Side-chain changes in a minibinder against a bacterial zinc-binding protein

The target is a bacterial zinc-binding protein, or possibly one domain of it. The site considered here combines a helical surface, where nonpolar side chains lie beside arginines, with neighbouring loops that offer prolines and exposed backbone.

Target sequence: MNRSSITPLVYSCSGCSSAAQLANAVALKLDRSNIAEMSCIAGIGGDVPPMLCTAKSGRPIVALDGCELACVRSSLSRHGLAPALYFDLSEQGVRKRQHADFDPVQAQRVFRAVAQQIARALPACAAQEPALMRPRAA

The binder is a helical miniprotein of 70 residues, with the starting sequence: QSEEEEEEAFWAEIREYNSPENKARKAELFAQYEKDWQEFSAEYIEEYGEAATPGMTWEDFLEWRRRRGQ

Predicted complex (target, then binder):
Amino acid sequence: MNRSSITPLVYSCSGCSSAAQLANAVALKLDRSNIAEMSCIAGIGGDVPPMLCTAKSGRPIVALDGCELACVRSSLSRHGLAPALYFDLSEQGVRKRQHADFDPVQAQRVFRAVAQQIARALPACAAQEPALMRPRAA
Amino acid sequence: QSEEEEEEAFWAEIREYNSPENKARKAELFAQYEKDWQEFSAEYIEEYGEAATPGMTWEDFLEWRRRRGQ
Repeated sequence: MNRSSITPLVYSCSGCSSAAQLANAVALKLDRSNIAEMSCIAGIGGDVPPMLCTAKSGRPIVALDGCELACVRSSLSRHGLAPALYFDLSEQGVRKRQHADFDPVQAQRVFRAVAQQIARALPACAAQEPALMRPRAA
Repeated sequence: QSEEEEEEAFWAEIREYNSPENKARKAELFAQYEKDWQEFSAEYIEEYGEAATPGMTWEDFLEWRRRRGQ
């Protein structure tokens, strides 16, 4: 049974800063909560064929970058891949600190925000096209 | 109080996202995305050139699907 074809993919920043590690922790929790399947950004950056094959499958991609450098987004872009949802954690109030760990309470808040956006923005029901596709009464 | 209500609502939303009905619907849609994305990418490259592919967006893909009656 290929469970991976049912969920979006998630890629996270893999650097050593507190913001990068917070992104990684959020991606892991999304995977463990069956909200998105975490895949390997290092495999994308290294042009590893099975990882590229997964990334190019048309599954919606959620990308989490720890800062404005946008390493995840840049890695995906090299292969013509566009995230369906993109999160720059500096815009989520996450401060980048070198040689420091992230705040677990902040990580939980970021996880909830990202998970809610996934659940609301990516398709969940064929009878309800994603709200992103429907103009509101505007 | 309000935090407990928010957490309950959050996990209720995630349970619905993961309901058997919604899992089946996501599987159907993502199978269609797999086919459509390859077609979209090929048409994008034909129209704008391969060098333009970093400019592709998910919004462009969804708009492309909408125009094809998806």

All structures and outcomes described here are computed predictions, and no binding has been measured.

In the starting design, the binder's first helix lays Phe10, Trp11, Ile14 and Tyr17 against a target patch that includes Ile35, Phe111, Ala115 and Ala119. On the same helix, Glu7 and Glu13 form salt bridges with target Arg112 and Arg120. The second helix meets the loops around target Ile6 and Pro60, and Trp58 of the fourth helix rests on target Pro60, Pro83 and Ala84. Each variant is made from, and compared with, the best design so far, called the template.

The first variant combines K26R and Q70R and is predicted to bind better than the starting design. In the second helix, Lys26 lies against target Pro123, whereas Arg26 hydrogen bonds to the backbone of target Ile6. The binder's terminal residue 70 has no lasting contact in either form. The new bond is thus the likelier explanation, although neither change is tested alone. Both are carried forward.

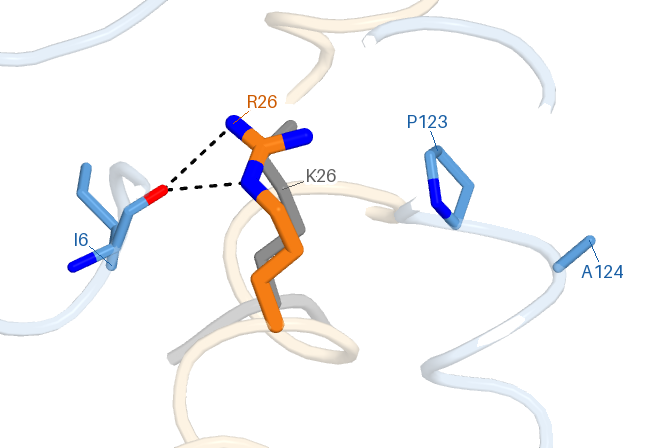
K26R beside target Ile6, Pro123 and Ala124, with the old side chain in gray, the new one in orange and target residues in blue. Here and below, any dashes link polar atoms that lie close in one sampled model; the discussion ignores those that don't recur across predictions.

The predicted effect of L29F is weaker binding. Leu29, in the second helix, sits against target Ala126, while phenylalanine only grazes target Leu122. Binder Phe30 gains target Ser5, but binder Glu34 loses target Ser57. The rigid ring seems to fit this edge of the site less well, and leucine stays.

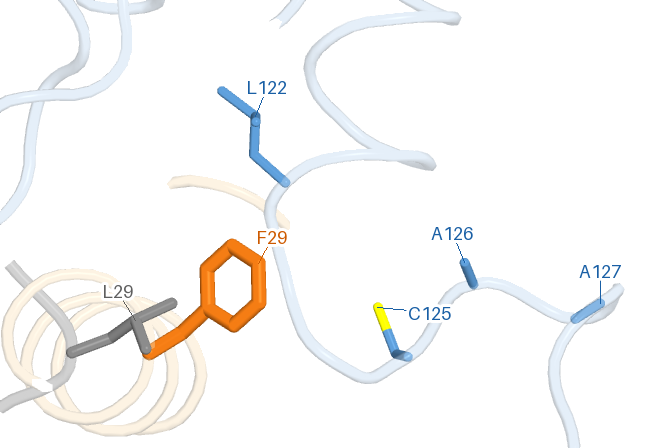
L29F with target Leu122, Cys125 and Ala126.

The variant carrying F10L and W58V is expected to bind much less tightly than the template. Binder Phe10 normally covers target Phe111, Arg112, Ala115 and Gln116, while Trp58 covers the patch around target Pro83. No reliable binding pose emerges with the smaller side chains. Loss of aromatic surface in separate parts of the interface is a plausible cause, and the pair is discarded.

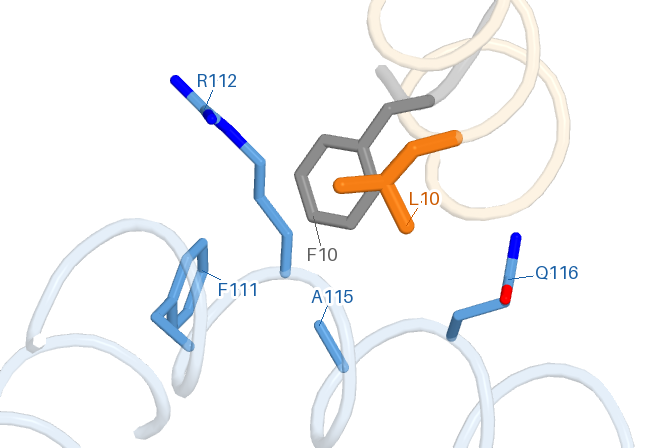
F10L with target Phe111, Arg112, Ala115 and Gln116.

Modelling N18Q with L29Y suggests far poorer binding. In the template, binder Asn18 hydrogen bonds to the backbone of target Asn34, and Leu29 touches target Ala126. The variant cannot be placed with confidence, so its contacts are unknown. A longer amide might misalign the bond, and tyrosine might share the difficulty of phenylalanine at position 29. Neither is kept.

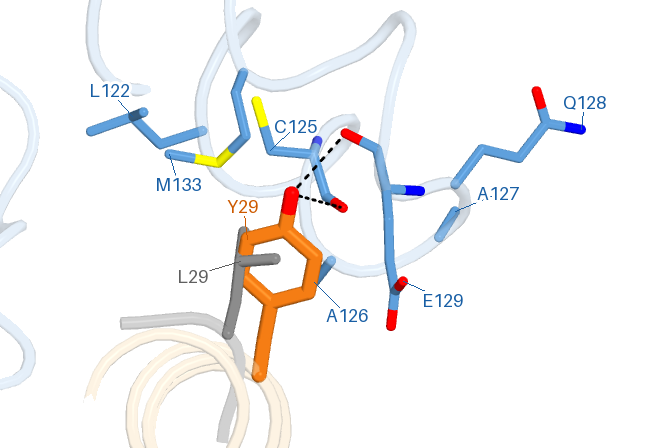
L29Y near target Leu122, Cys125, Ala126 and Ala127.

Within the binder, F10W and W58I together are predicted to lower affinity sharply. Position 10 grows against the helix bearing target Phe111, while position 58 loses the ring that lay on target Pro60 and Pro83. Without a dependable pose, crowding at one position cannot be distinguished from lost packing at the other. The template stands.

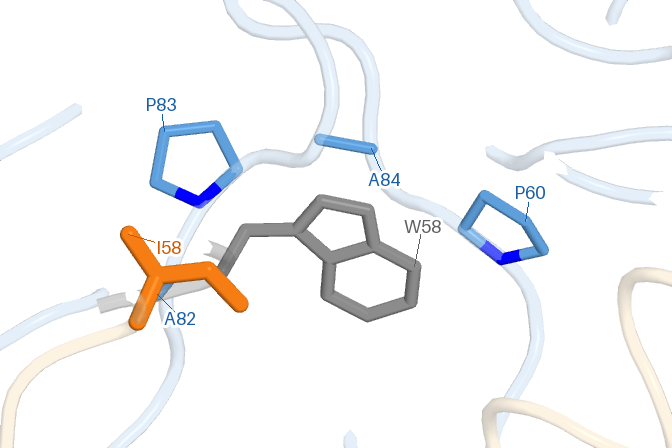
W58I, with the variant laid onto the template's pose, beside target Pro60, Pro83 and Ala84.

For the E7R variant, binding is predicted to deteriorate severely. Binder Glu7 pairs with target Arg112, and reversing its charge leaves no convincing pose. Because this change is made alone, it points directly to position 7, presumably because attraction between opposite charges gives way to repulsion. Glutamate is retained.

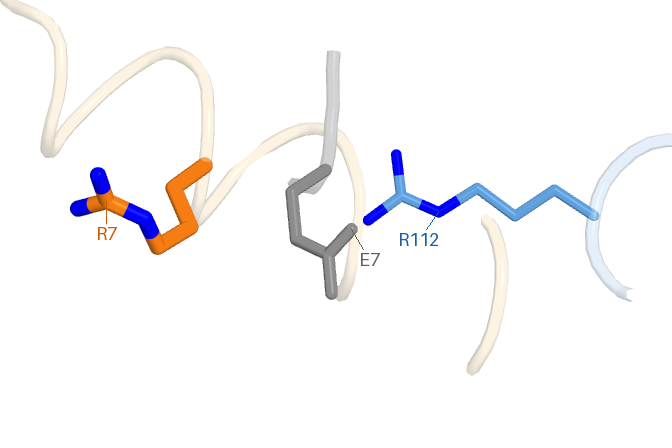
E7R, with the variant laid onto the template's pose, beside target Arg112.

Compared with the template, E34I with W58F is predicted to be about equivalent. Binder residue 34 trades target Ser57 for Ile6, Gly58 and Arg59, while Phe58 keeps target Pro83 and Ala84 and exchanges Pro60 for Cys125. The binder shifts, gaining polar contacts that include a salt bridge from its Glu3 to target Arg109, but its Tyr17 and Asn18 lose their bonds to the target backbone. Gains and losses appear to cancel, and the changes are not adopted.

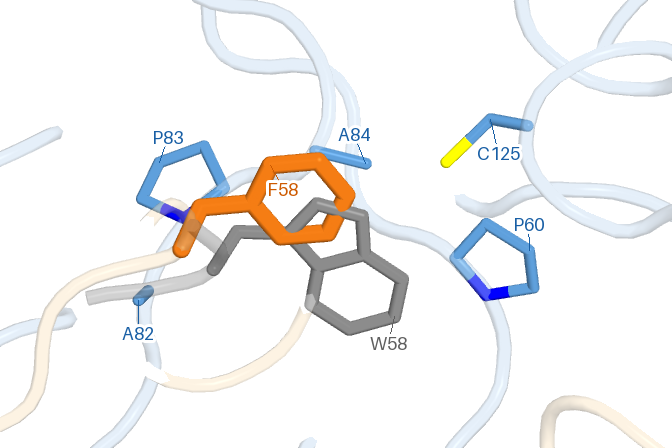
W58F with target Pro60, Pro83, Ala84 and Cys125.

The expected effect of F30Y is stronger binding. This second-helix ring keeps its contacts with target Ile6, Thr7 and Pro60 and now meets Arg59 in place of Pro8. The hydroxyl may suit the partly polar rim of this loop surface, although no new hydrogen bond is seen. The gain comes even though binder Lys23 now lies near the like charge of target Arg3. Tyr30 enters the template.

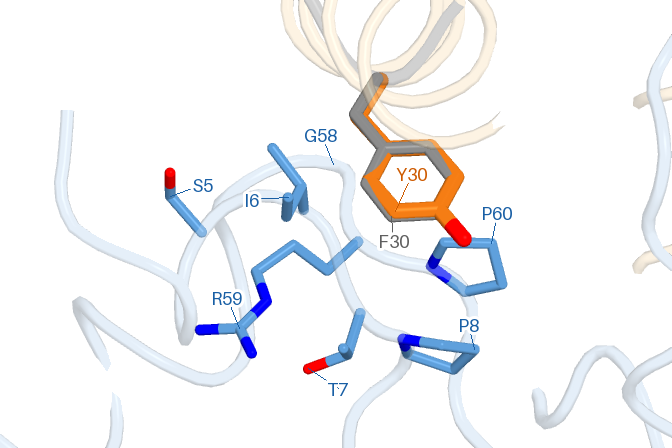
F30Y among target Ile6, Thr7, Pro8, Arg59 and Pro60.

The Y33L variant is expected to hold the target far less tightly than the template does. Tyr33, a helical turn beyond binder Tyr30, lies on target Gly58 and Pro60, which leucine scarcely reaches. Binder Trp58 also loses target Pro60. Aromatic rings often stack well on proline and on the backbone exposed at glycine, so the tyrosine may support this whole region. It is retained.

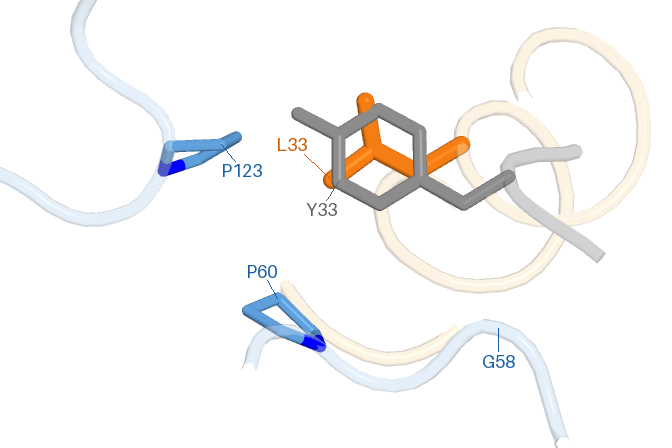
Y33L with target Gly58, Pro60 and Pro123.

Modelling A27N suggests essentially unchanged binding. Binder Ala27 touches target Met1, whereas asparagine touches target Ile6, which binder Lys23 now releases. This looks like an even exchange of peripheral contacts, and alanine stays.

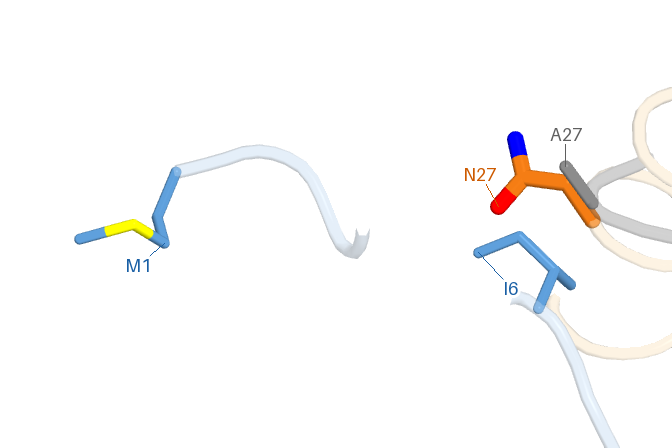
A27N with target Met1 and Ile6.

Together, K23I and Y30V decrease the binder's predicted affinity. Ile23 still contacts target Ile6 and removes the positive charge near target Arg3. Val30, however, keeps only target Ile6 and Arg59, giving up Thr7 and Pro60, and binder Arg26 loses its backbone hydrogen bond. Valine may be too short to span these loops, though its effect is not isolated. Both changes are dropped.

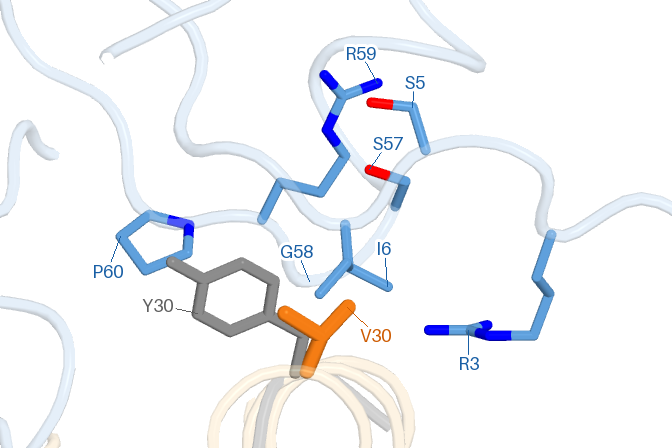
Y30V with target Ile6, Arg59 and Pro60.

For the variant with Y17W and T53H, predicted binding becomes much weaker. Binder Tyr17 both hydrogen bonds to the backbone of target Ile35 and nestles against Ile35, Ile118 and Ala119, whereas Thr53, in the third helix, only brushes target Gly80. The variant has no trustworthy pose. Disruption of the tyrosine's dual role is the more obvious explanation, but histidine may contribute, and neither change is kept.

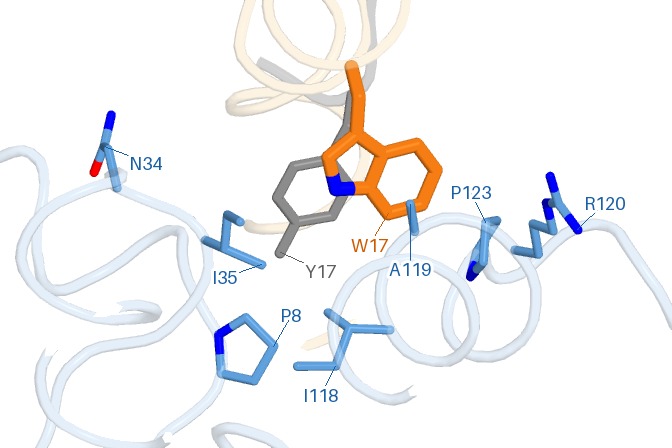
Y17W, with the variant laid onto the template's pose, among target Ile35, Ile118 and Ala119.

Relative to the template, E13W with N18L is computed to bind worse. Trp13 spreads over target Gln116, Ala119 and Arg120 but cannot form the glutamate's salt bridge. Leu18 touches target Asn34 without bonding to its backbone. Nonpolar contact apparently fails to repay the lost polar interactions, and the template is unchanged.

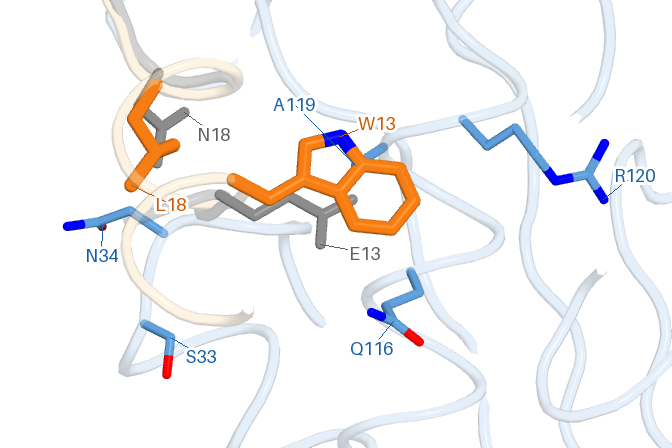
E13W and N18L with target Asn34, Gln116, Ala119 and Arg120.

The expected result of Y30F with W37F is binding that is neither stronger nor weaker. Phe30 exchanges target Arg59 for Ser5. Further along the second helix, Trp37 only skims target Gly80 and Ala82, while Phe37 settles against target Lys56, Gly58 and Leu81, and binder Gln38 gains a bond to the Lys56 backbone. These additions may offset the loss of tyrosine. The pair is not carried forward.

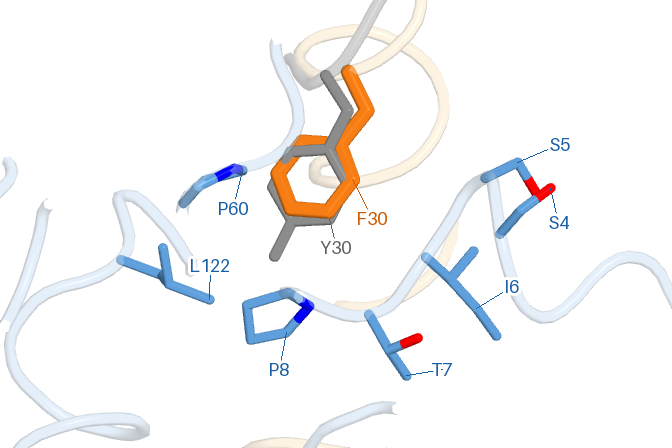
Y30F with target Ser5, Ile6, Thr7 and Pro60.

The variant combining E13D and R26Q is predicted to bind far more weakly than the template. Aspartate keeps the charge but is shorter, and it makes no stable contact with target Arg120 or any other target residue. Gln26 loses the bond to the backbone of target Ile6 and makes only glancing contacts. The binder also shifts on the target. Reach seems to matter at one or both positions, and the changes are rejected.

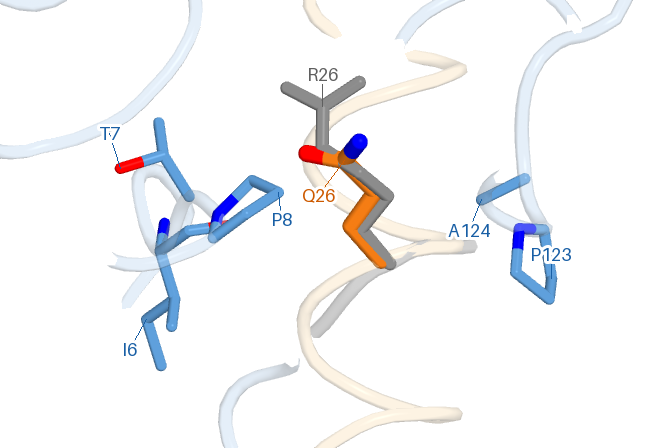
R26Q with target Ile6, Pro8 and Ala124.

Modelling N18L alone suggests poorer binding. Leucine again touches target Asn34 without the backbone hydrogen bond, and binder Trp11 loses target Ser33, although binder Ile14 gains target Ala115. The leucine is therefore unfavorable even without E13W, plausibly because it leaves a backbone group without its partner. Asn18 stays.

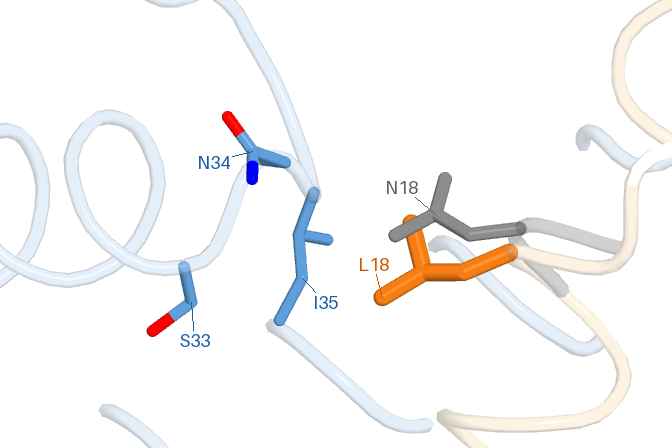
N18L with target Ser33, Asn34 and Ile35.

Within the binder, N18H and Y30F leave predicted affinity about the same. His18 rests on target Asn34 and hydrogen bonds to the backbone of neighbouring Ser33 instead, while Phe30 gives up target Arg59 for Ser5 and Pro8. Histidine may be tolerated because, unlike leucine, it preserves a backbone bond. New contacts elsewhere, such as binder Glu13 with target Gln116, could also compensate. Neither change is adopted.

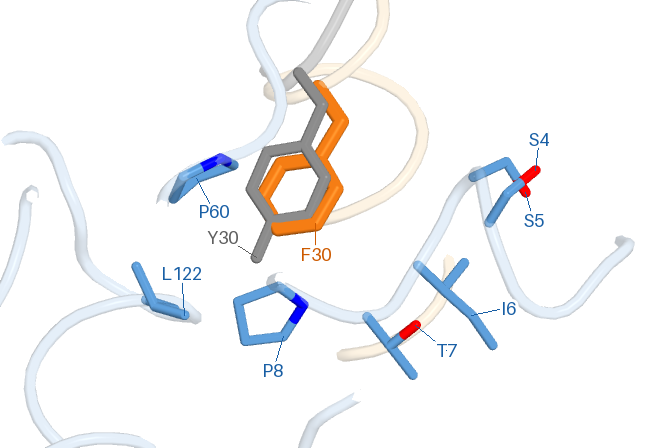
Y30F with target Ser5, Ile6, Thr7, Pro8 and Pro60.

For the variant with I14F and E34K, binding is expected to improve. Binder Ile14 contacts only target Ile35, whereas Phe14 also reaches Ala115 and Ala119, whose small side chains plausibly leave room for a ring. Lys34 touches target Ser57 just as glutamate does, and binder Lys23 no longer lies close to target Arg3. Fuller nonpolar packing is a reasonable explanation, but a contribution from the charge reversal cannot be excluded. Both changes are kept.

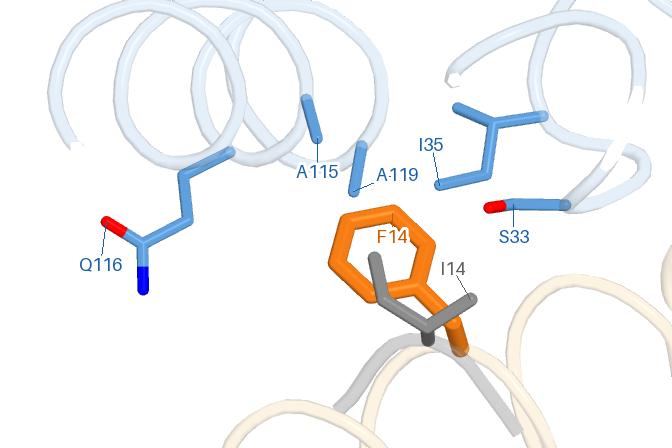
I14F with target Ile35, Ala115 and Ala119.

This variant is the best design overall. It carries I14F, K26R, F30Y, E34K and Q70R, has a confidently modelled interface, and is predicted to bind far better than the starting design.

Final sequence: QSEEEEEEAFWAEFREYNSPENKARRAELYAQYKKDWQEFSAEYIEEYGEAATPGMTWEDFLEWRRRRGR

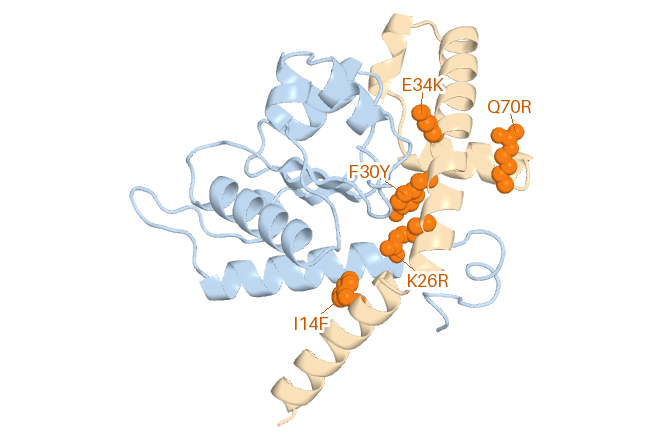
The final complex, with the target in pale blue, the binder in pale orange and side chains that differ from the start as orange spheres.

Taken together, the predictions favor an aromatic binding face bordered by well-placed polar groups. On the binder's first helix, Phe10, Trp11, Phe14 and Tyr17 cover the patch around target Ile35, Phe111, Ala115 and Ala119. Glutamates at binder positions 7 and 13 match target Arg112 and Arg120, and position 18 suits a side chain with the geometry to bond to the backbone at target Ser33 or Asn34. Against the loops, the favored binder residues are Arg26, which reaches the backbone of target Ile6, leucine at 29, and tyrosines at 30 and 33 around target Pro60. Binder position 58 appears to need a ring, either tryptophan or, in the one pairing tried, phenylalanine.

The single changes argue against arginine at binder position 7, leucine at 18 or 33, and phenylalanine at 29. With less certainty, the paired changes argue against resizing Phe10, enlarging Tyr17, shortening Glu13 or Arg26, and placing aliphatic side chains at 30 or 58. Added bulk fares best in these predictions where it extends nonpolar packing and leaves the salt bridges and backbone hydrogen bonds intact.